A protein surface rich in glycine offers few side chains to grip. At this site on a bacterial GDP-mannose pyrophosphatase, a binder must cover a run of glycines, supply hydrogen bonds to the backbone it shields from water, and pack against a nearby leucine and isoleucine, all while accommodating charged residues at the rim.

Target sequence: MHNDPKPWKTLESIYLHRRPWLTMRQDRVQLANGNTIDDFYVWEYPPWLNIIALTPDEQIILIRQYRHGIGKVLFELPAGVHDRAGESLLQGAQRELLEETGYGGGQWHEWMQLSPNPALQNNISYTFLALGVEKISSQRLDATEEITIHPVSPGEAREIIENGEMLQALHVAPIMKYLLSR

Starting minibinder, 91 residues: GRSEESERLLAERRRRARRLARLLRDASAAERGEGPNAKPGASPAEKEAVAEYYRYVARVALETIREESRELSPDERREYAEYFREVTRDV

Computed backbone of the complex, before any changes:
């Protein structure tokens, strides 16, 4: 693009928090015009993973989970964080689907990449499309997880989104892409 | 005769055996660069990664089968074991 805005220059970064679930840095940056911002805050996260999983009879595997940030139980895709060394994004997504729902197998495709918040977060949310998954096992949740499994038709998934019962934009967008492509 | 609930449970376990057999066949195909996730020109490491996924899922499926088999009566277990051997004969 001709005459695009220019990237800023990072002059210094100081980490205010550096915890497994909370990494925040304060950047001092210089804009193209030479002005500086002394206190620009960025959250650092590992990649996030989501799975649109379809059974052979075209049921989409949704979950319900409490999200404390909003204070509600909501419909979501099976999802997780990519934080294991030596594991690819795909391998992480496959493990998360199996652990959270007991579904596995099938044919897997890269589907969509989205930023959760490009102004303030450095990570990408990766969605995979898994076709023909089957129930392999019971859920294998850790002690802090409470997740229920909800296979739904494509029509039901559309209604859930239209009725505002799924608020995670990072899940709504790739599901809508799938619904438009069928 | 057997109850409707017992028949339903046994049918479910037979479906699990068939899924295991499919997973094992998918793992073998992946080692050869074949099957649903095969990519043309895939490296040996890429083929192994796909095969390892199916083997991983197969191991979980087998564990589930073993856990659930403990709940079967001796007659049901013998019947299921015979079915299991038949379904997995060629894998």

The binder's second helix lies across target Q94, L98, G105 and I136. Its first helix meets target E134 and K135, and the connecting loop reaches target G106 through W108.

All structures here are predicted, and designs are ranked by a computational score, not by experiment. Each variant is made from, and compared with, the best design so far. Close-ups show the old side chain in gray, the new one in orange and target residues in blue.

## Trial 1: R19V

Binder R19, in the first helix, packed against target E134, formed a salt bridge with it and hydrogen-bonded to the K135 backbone. The valine variant ranked better and became the running best. V19 kept only the packing, and binder N37 also lost its hydrogen bond to target G106. The contacts alone do not explain the improvement, though exposed salt bridges often repay little of the cost of immobilizing a long side chain.

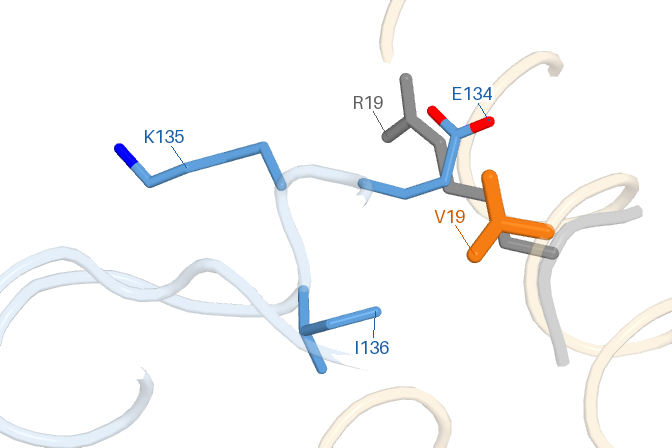
Binder R19V with target E134, K135 and I136. Each close-up shows one of several predicted models, with close polar atoms joined by dashes; the description keeps to bonds found in a majority of the models.

## Trial 2: Y53R

Binder Y53, in the second helix, rested on target Q94 and G105 and hydrogen-bonded to the G105 backbone. With arginine there, the design ranked far worse. No confident pose was predicted. Arginine can donate hydrogen bonds, but its flexible, charged chain is probably a poor substitute for a ring lying against glycine.

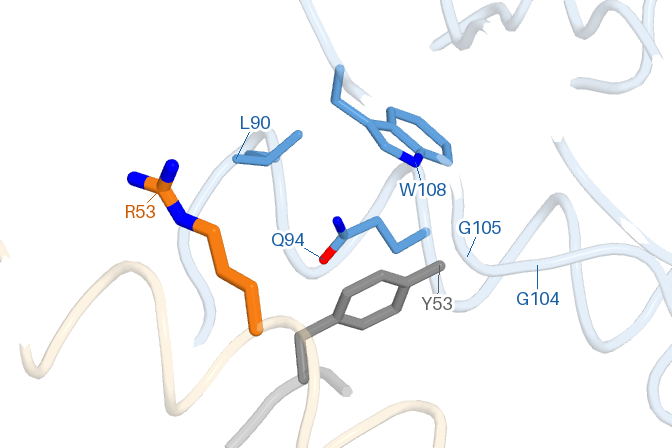
Binder Y53R with target L90, Q94, G104, G105 and W108.

## Trial 3: Y53Q

Glutamine next replaced the tyrosine covering target Q94 and G105. This variant ranked far worse, again without a confident pose. Since glutamine is neutral, arginine's charge is unlikely to be the whole explanation for the previous result.

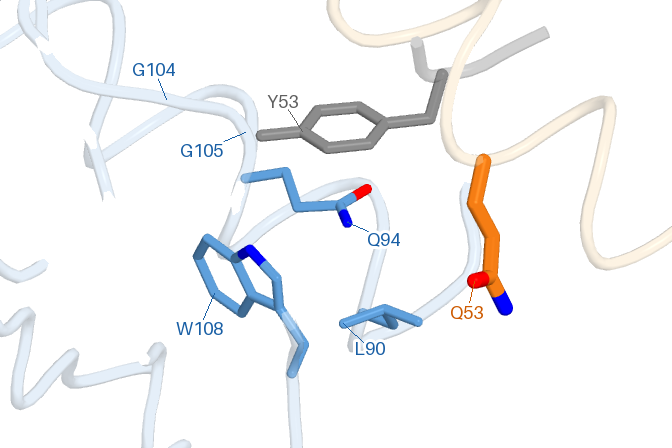
Binder Y53Q with target L90, Q94, G104, G105 and W108.

## Trial 4: V60L

Binder V60, which packed on target I136 from the second helix, was lengthened to leucine. The design ranked worse. L60 packed on target L98 instead, suggesting that the longer side chain traded away the more useful contact. Similar hydrophobicity does not guarantee a similar fit.

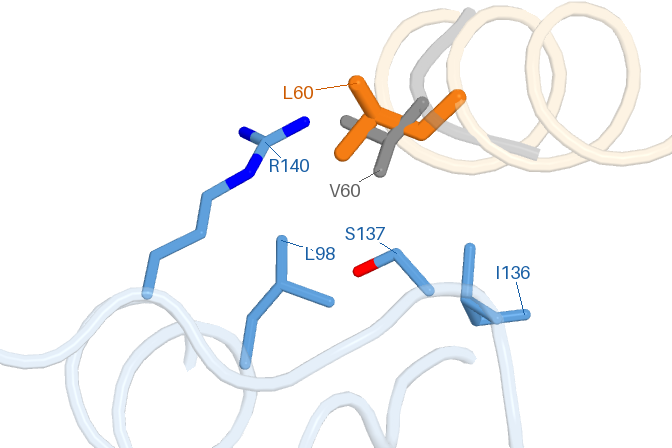
Binder V60L with target L98, I136, S137 and R140.

## Trial 5: R15Q

Binder R15, in the first helix, only grazed target E134 and K135. Changing it to glutamine left the rank about the same. Q15 barely reached E134, so the positive charge apparently contributed little in this design.

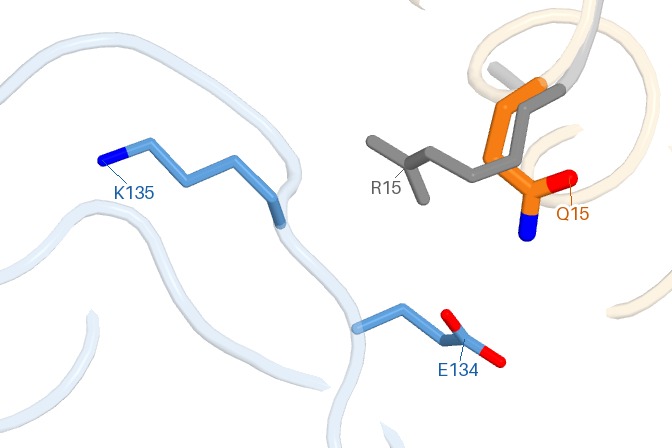
Binder R15Q with target E134 and K135.

## Trial 6: R15Y and A61V

Two lightly engaged binder residues changed together: R15, beside target E134 and K135, and A61, which brushed target I136 from the second helix. The pair ranked far worse. Yet Y15 hydrogen-bonded to E134 and V61 packed on I136, so the contacts do not explain the drop. Neither edit can be blamed individually.

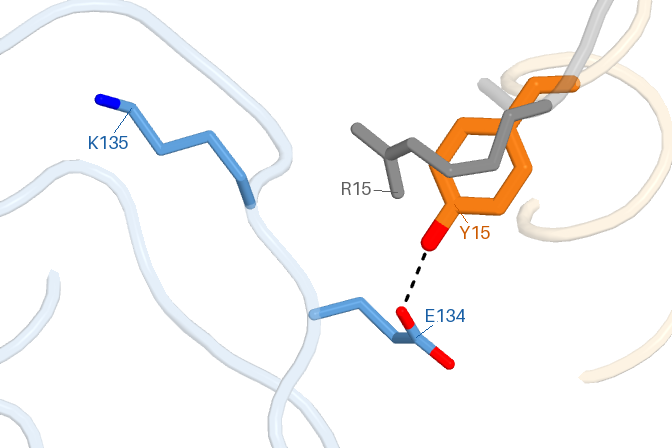
Binder R15Y with target E134 and K135.

## Trial 7: L23D

Binder L23, in the first helix, made slight contact with target G105 and I136. Aspartate here ranked worse. D23 grazed only G105, although binder R22 gained a hydrogen bond to the target G132 backbone and binder A61 settled against I136. One plausible cost is placing a charge, on a residue that favors helices less than leucine, beside a nonpolar patch.

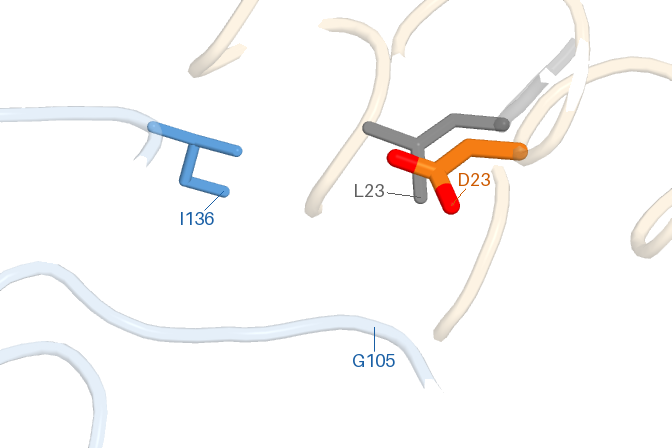
Binder L23D with target G105 and I136.

## Trial 8: R16L and V57A

Binder R16, in the first helix, hydrogen-bonded to the target K135 backbone, while V57, in the second, packed on target G104 and I136. The double substitution ranked about the same. A57 barely touched I136, but binder L16 and A61 now packed against it. That added packing may have offset the losses.

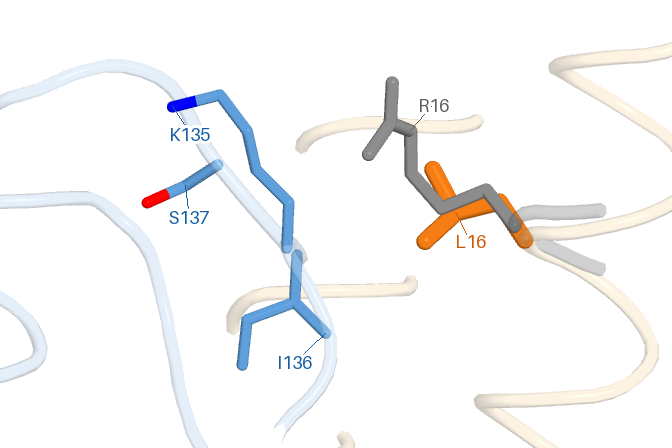
Binder R16L with target K135, I136 and S137.

## Trial 9: Y53S and A61W

Serine replaced the binder tyrosine over target Q94 and G105, and tryptophan replaced the alanine at the edge of target I136. The variant ranked far worse and had no confident pose. Losing Y53 could suffice, judging from its single substitutions, but crowding by W61 may also contribute.

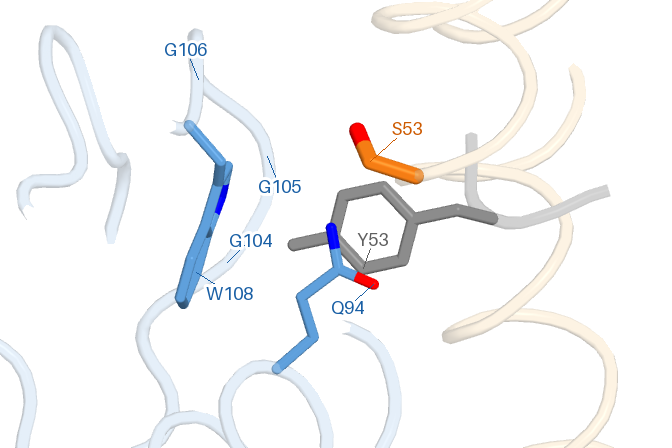
Binder Y53S with target Q94, G104, G105, G106 and W108.

## Trial 10: V19H and V57I

Binder V19 lay against target E134, and V57 against target G104 and I136. Enlarging both gave a design that ranked far worse. H19 still packed on E134, while I57 kept I136 and exchanged G104 for target L98. These modest shifts do not account for so large a fall, and the two edits' effects cannot be separated.

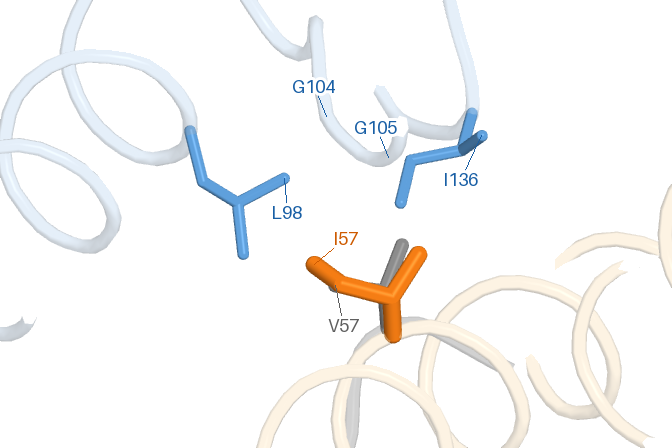
Binder V57I with target L98, G104, G105 and I136.

## Trial 11: N37G and V57D

Binder N37, in the loop, packed on target Q107 and hydrogen-bonded to the W108 backbone. It changed along with V57, which sat on target G104 and I136. The rank stayed about the same.

G37 barely touched Q107, but D57 hydrogen-bonded to the target G105 backbone while still packing on I136. Binder Y53 added packing and a hydrogen bond with W108, and binder A61 packed on I136. A backbone partner may make the carboxylate tolerable, and the new contacts may compensate for those the loop gave up.

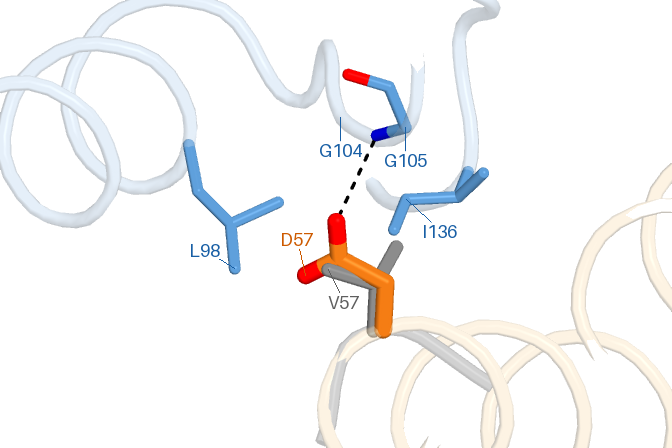
Binder V57D with target L98, G104, G105 and I136.

## Trial 12: R16D

This edit reversed the charge of binder R16, a hydrogen-bond donor to the target K135 backbone. The variant ranked about the same. D16 made no steady target contact, which suggests that the original bond was dispensable.

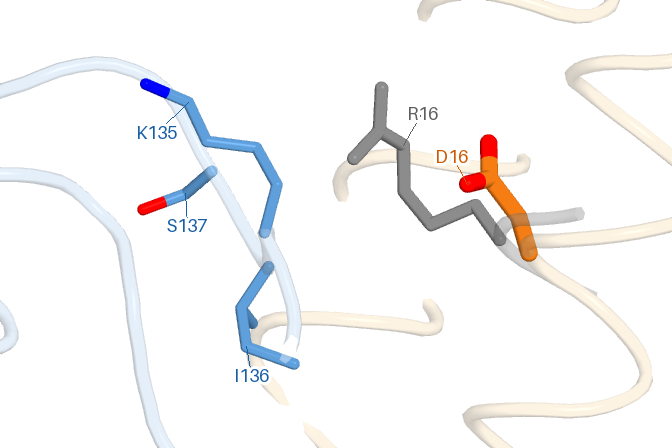
Binder R16D with target K135, I136 and S137.

## Trial 13: P36D

Binder P36 packed on target Q107 from the loop. Substituting aspartate left the rank about the same. D36 preserved that packing, so the contact seems not to require proline's rigid ring.

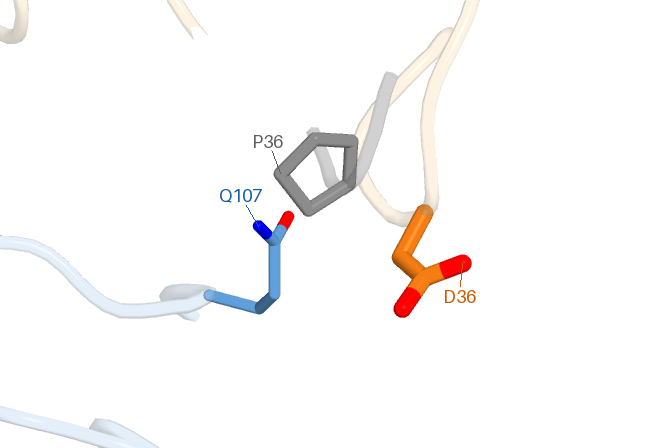
Binder P36D with target Q107.

## Trial 14: R16K and Y53R

Lysine replaced binder R16, which bonded to the target K135 backbone, and arginine replaced Y53 over target Q94 and G105. The design ranked far worse, with no confident pose. Y53R alone had done the same, making it the likely cause, and K16 provided no rescue.

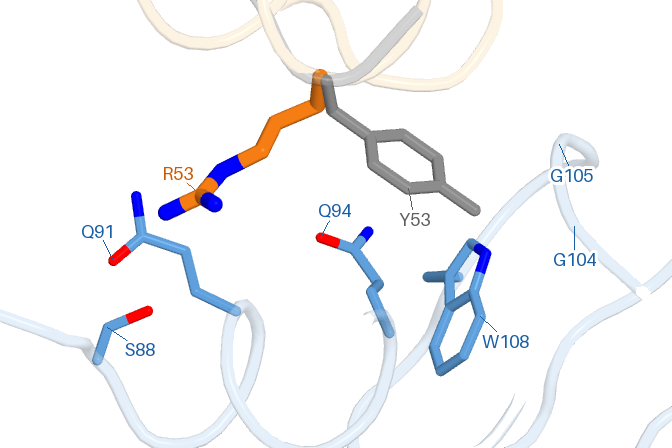
Binder Y53R, with the variant laid onto the earlier design's pose, beside target S88, Q91, Q94, G104, G105 and W108.

## Trial 15: Y53H

Histidine put a different aromatic ring where binder Y53 met target Q94 and G105. It ranked far worse and gave no confident pose. The smaller, more polar ring probably cannot reproduce both tyrosine's packing and the reach of its hydroxyl.

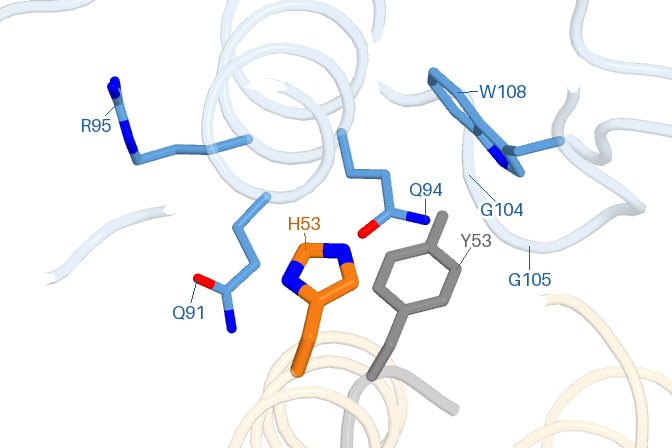
Binder Y53H with target Q91, Q94, R95, G104, G105 and W108.

## Trial 16: R16Q and Y54S

Binder R16 hydrogen-bonded to the target K135 backbone, while Y54, in the second helix, packed on target G105 and bonded to the G106 backbone. The variant replacing both ranked better and became the running best.

Neither Q16 nor S54 made steady target contact. Binder N37 regained its hydrogen bond to G106 while losing its packing on target Q107, and binder A61 packed on target I136. Removing bulk may have let the loop and helix settle differently, but neither edit was tried alone, so the credit belongs to the pair.

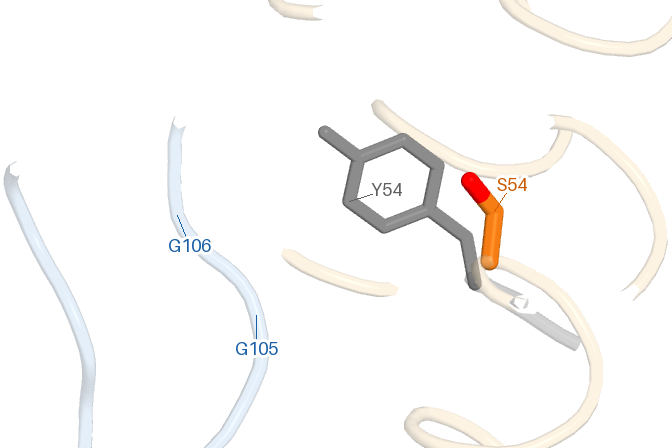
Binder Y54S with target G105 and G106.

## What the predictions favor

The best design overall carries R16Q, R19V and Y54S. It ranked far better than the start, and its predicted interface is confident.

Final sequence: GRSEESERLLAERRRQARVLARLLRDASAAERGEGPNAKPGASPAEKEAVAEYSRYVARVALETIREESRELSPDERREYAEYFREVTRDV

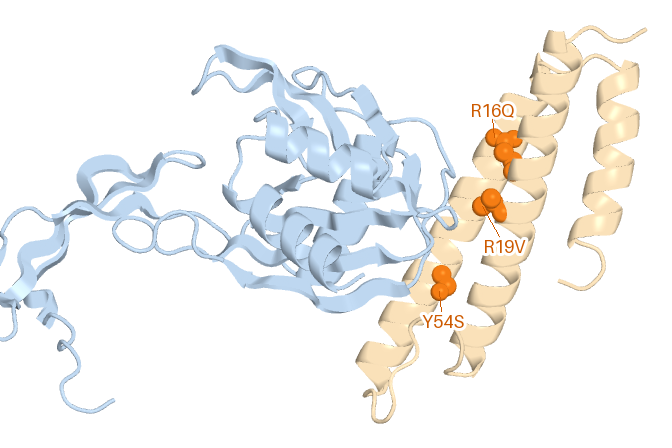
The whole final complex, with the target pale blue, the binder pale orange and side chains that differ from the start as orange spheres.

The clearest preference is for tyrosine at binder position 53, packed on target Q94 and G105 and hydrogen-bonded to the glycine backbone. Along the same helix, Y56 covers target L98, while V57, V60, A61 and T64 gather around target I136, with T64 also bonding to its backbone. Compact side chains appear to suit this cluster. Valine outranked leucine at 60, and enlargements at 57 and 61 occurred in far lower-ranked designs, though only alongside other edits.

Around this core, binder N37 bonds to the backbone of target G106 and W108, and binder R22 forms a salt bridge with target E134. R22, Y56 and T64 were never varied, so their importance is inferred from contacts alone. At binder position 19, valine is favored over arginine. Positions 16 and 36 tolerate quite different chemistry, and 15 accepted glutamine, although R15 bonds to the target K135 backbone in the final design.

The predictions thus favor keeping binder Y53, fitting small side chains around target I136 and offering polar partners to the exposed backbone. They disfavor aspartate at binder position 23 and leucine at 60, and they do not reliably reward extra contacts at the charged rim.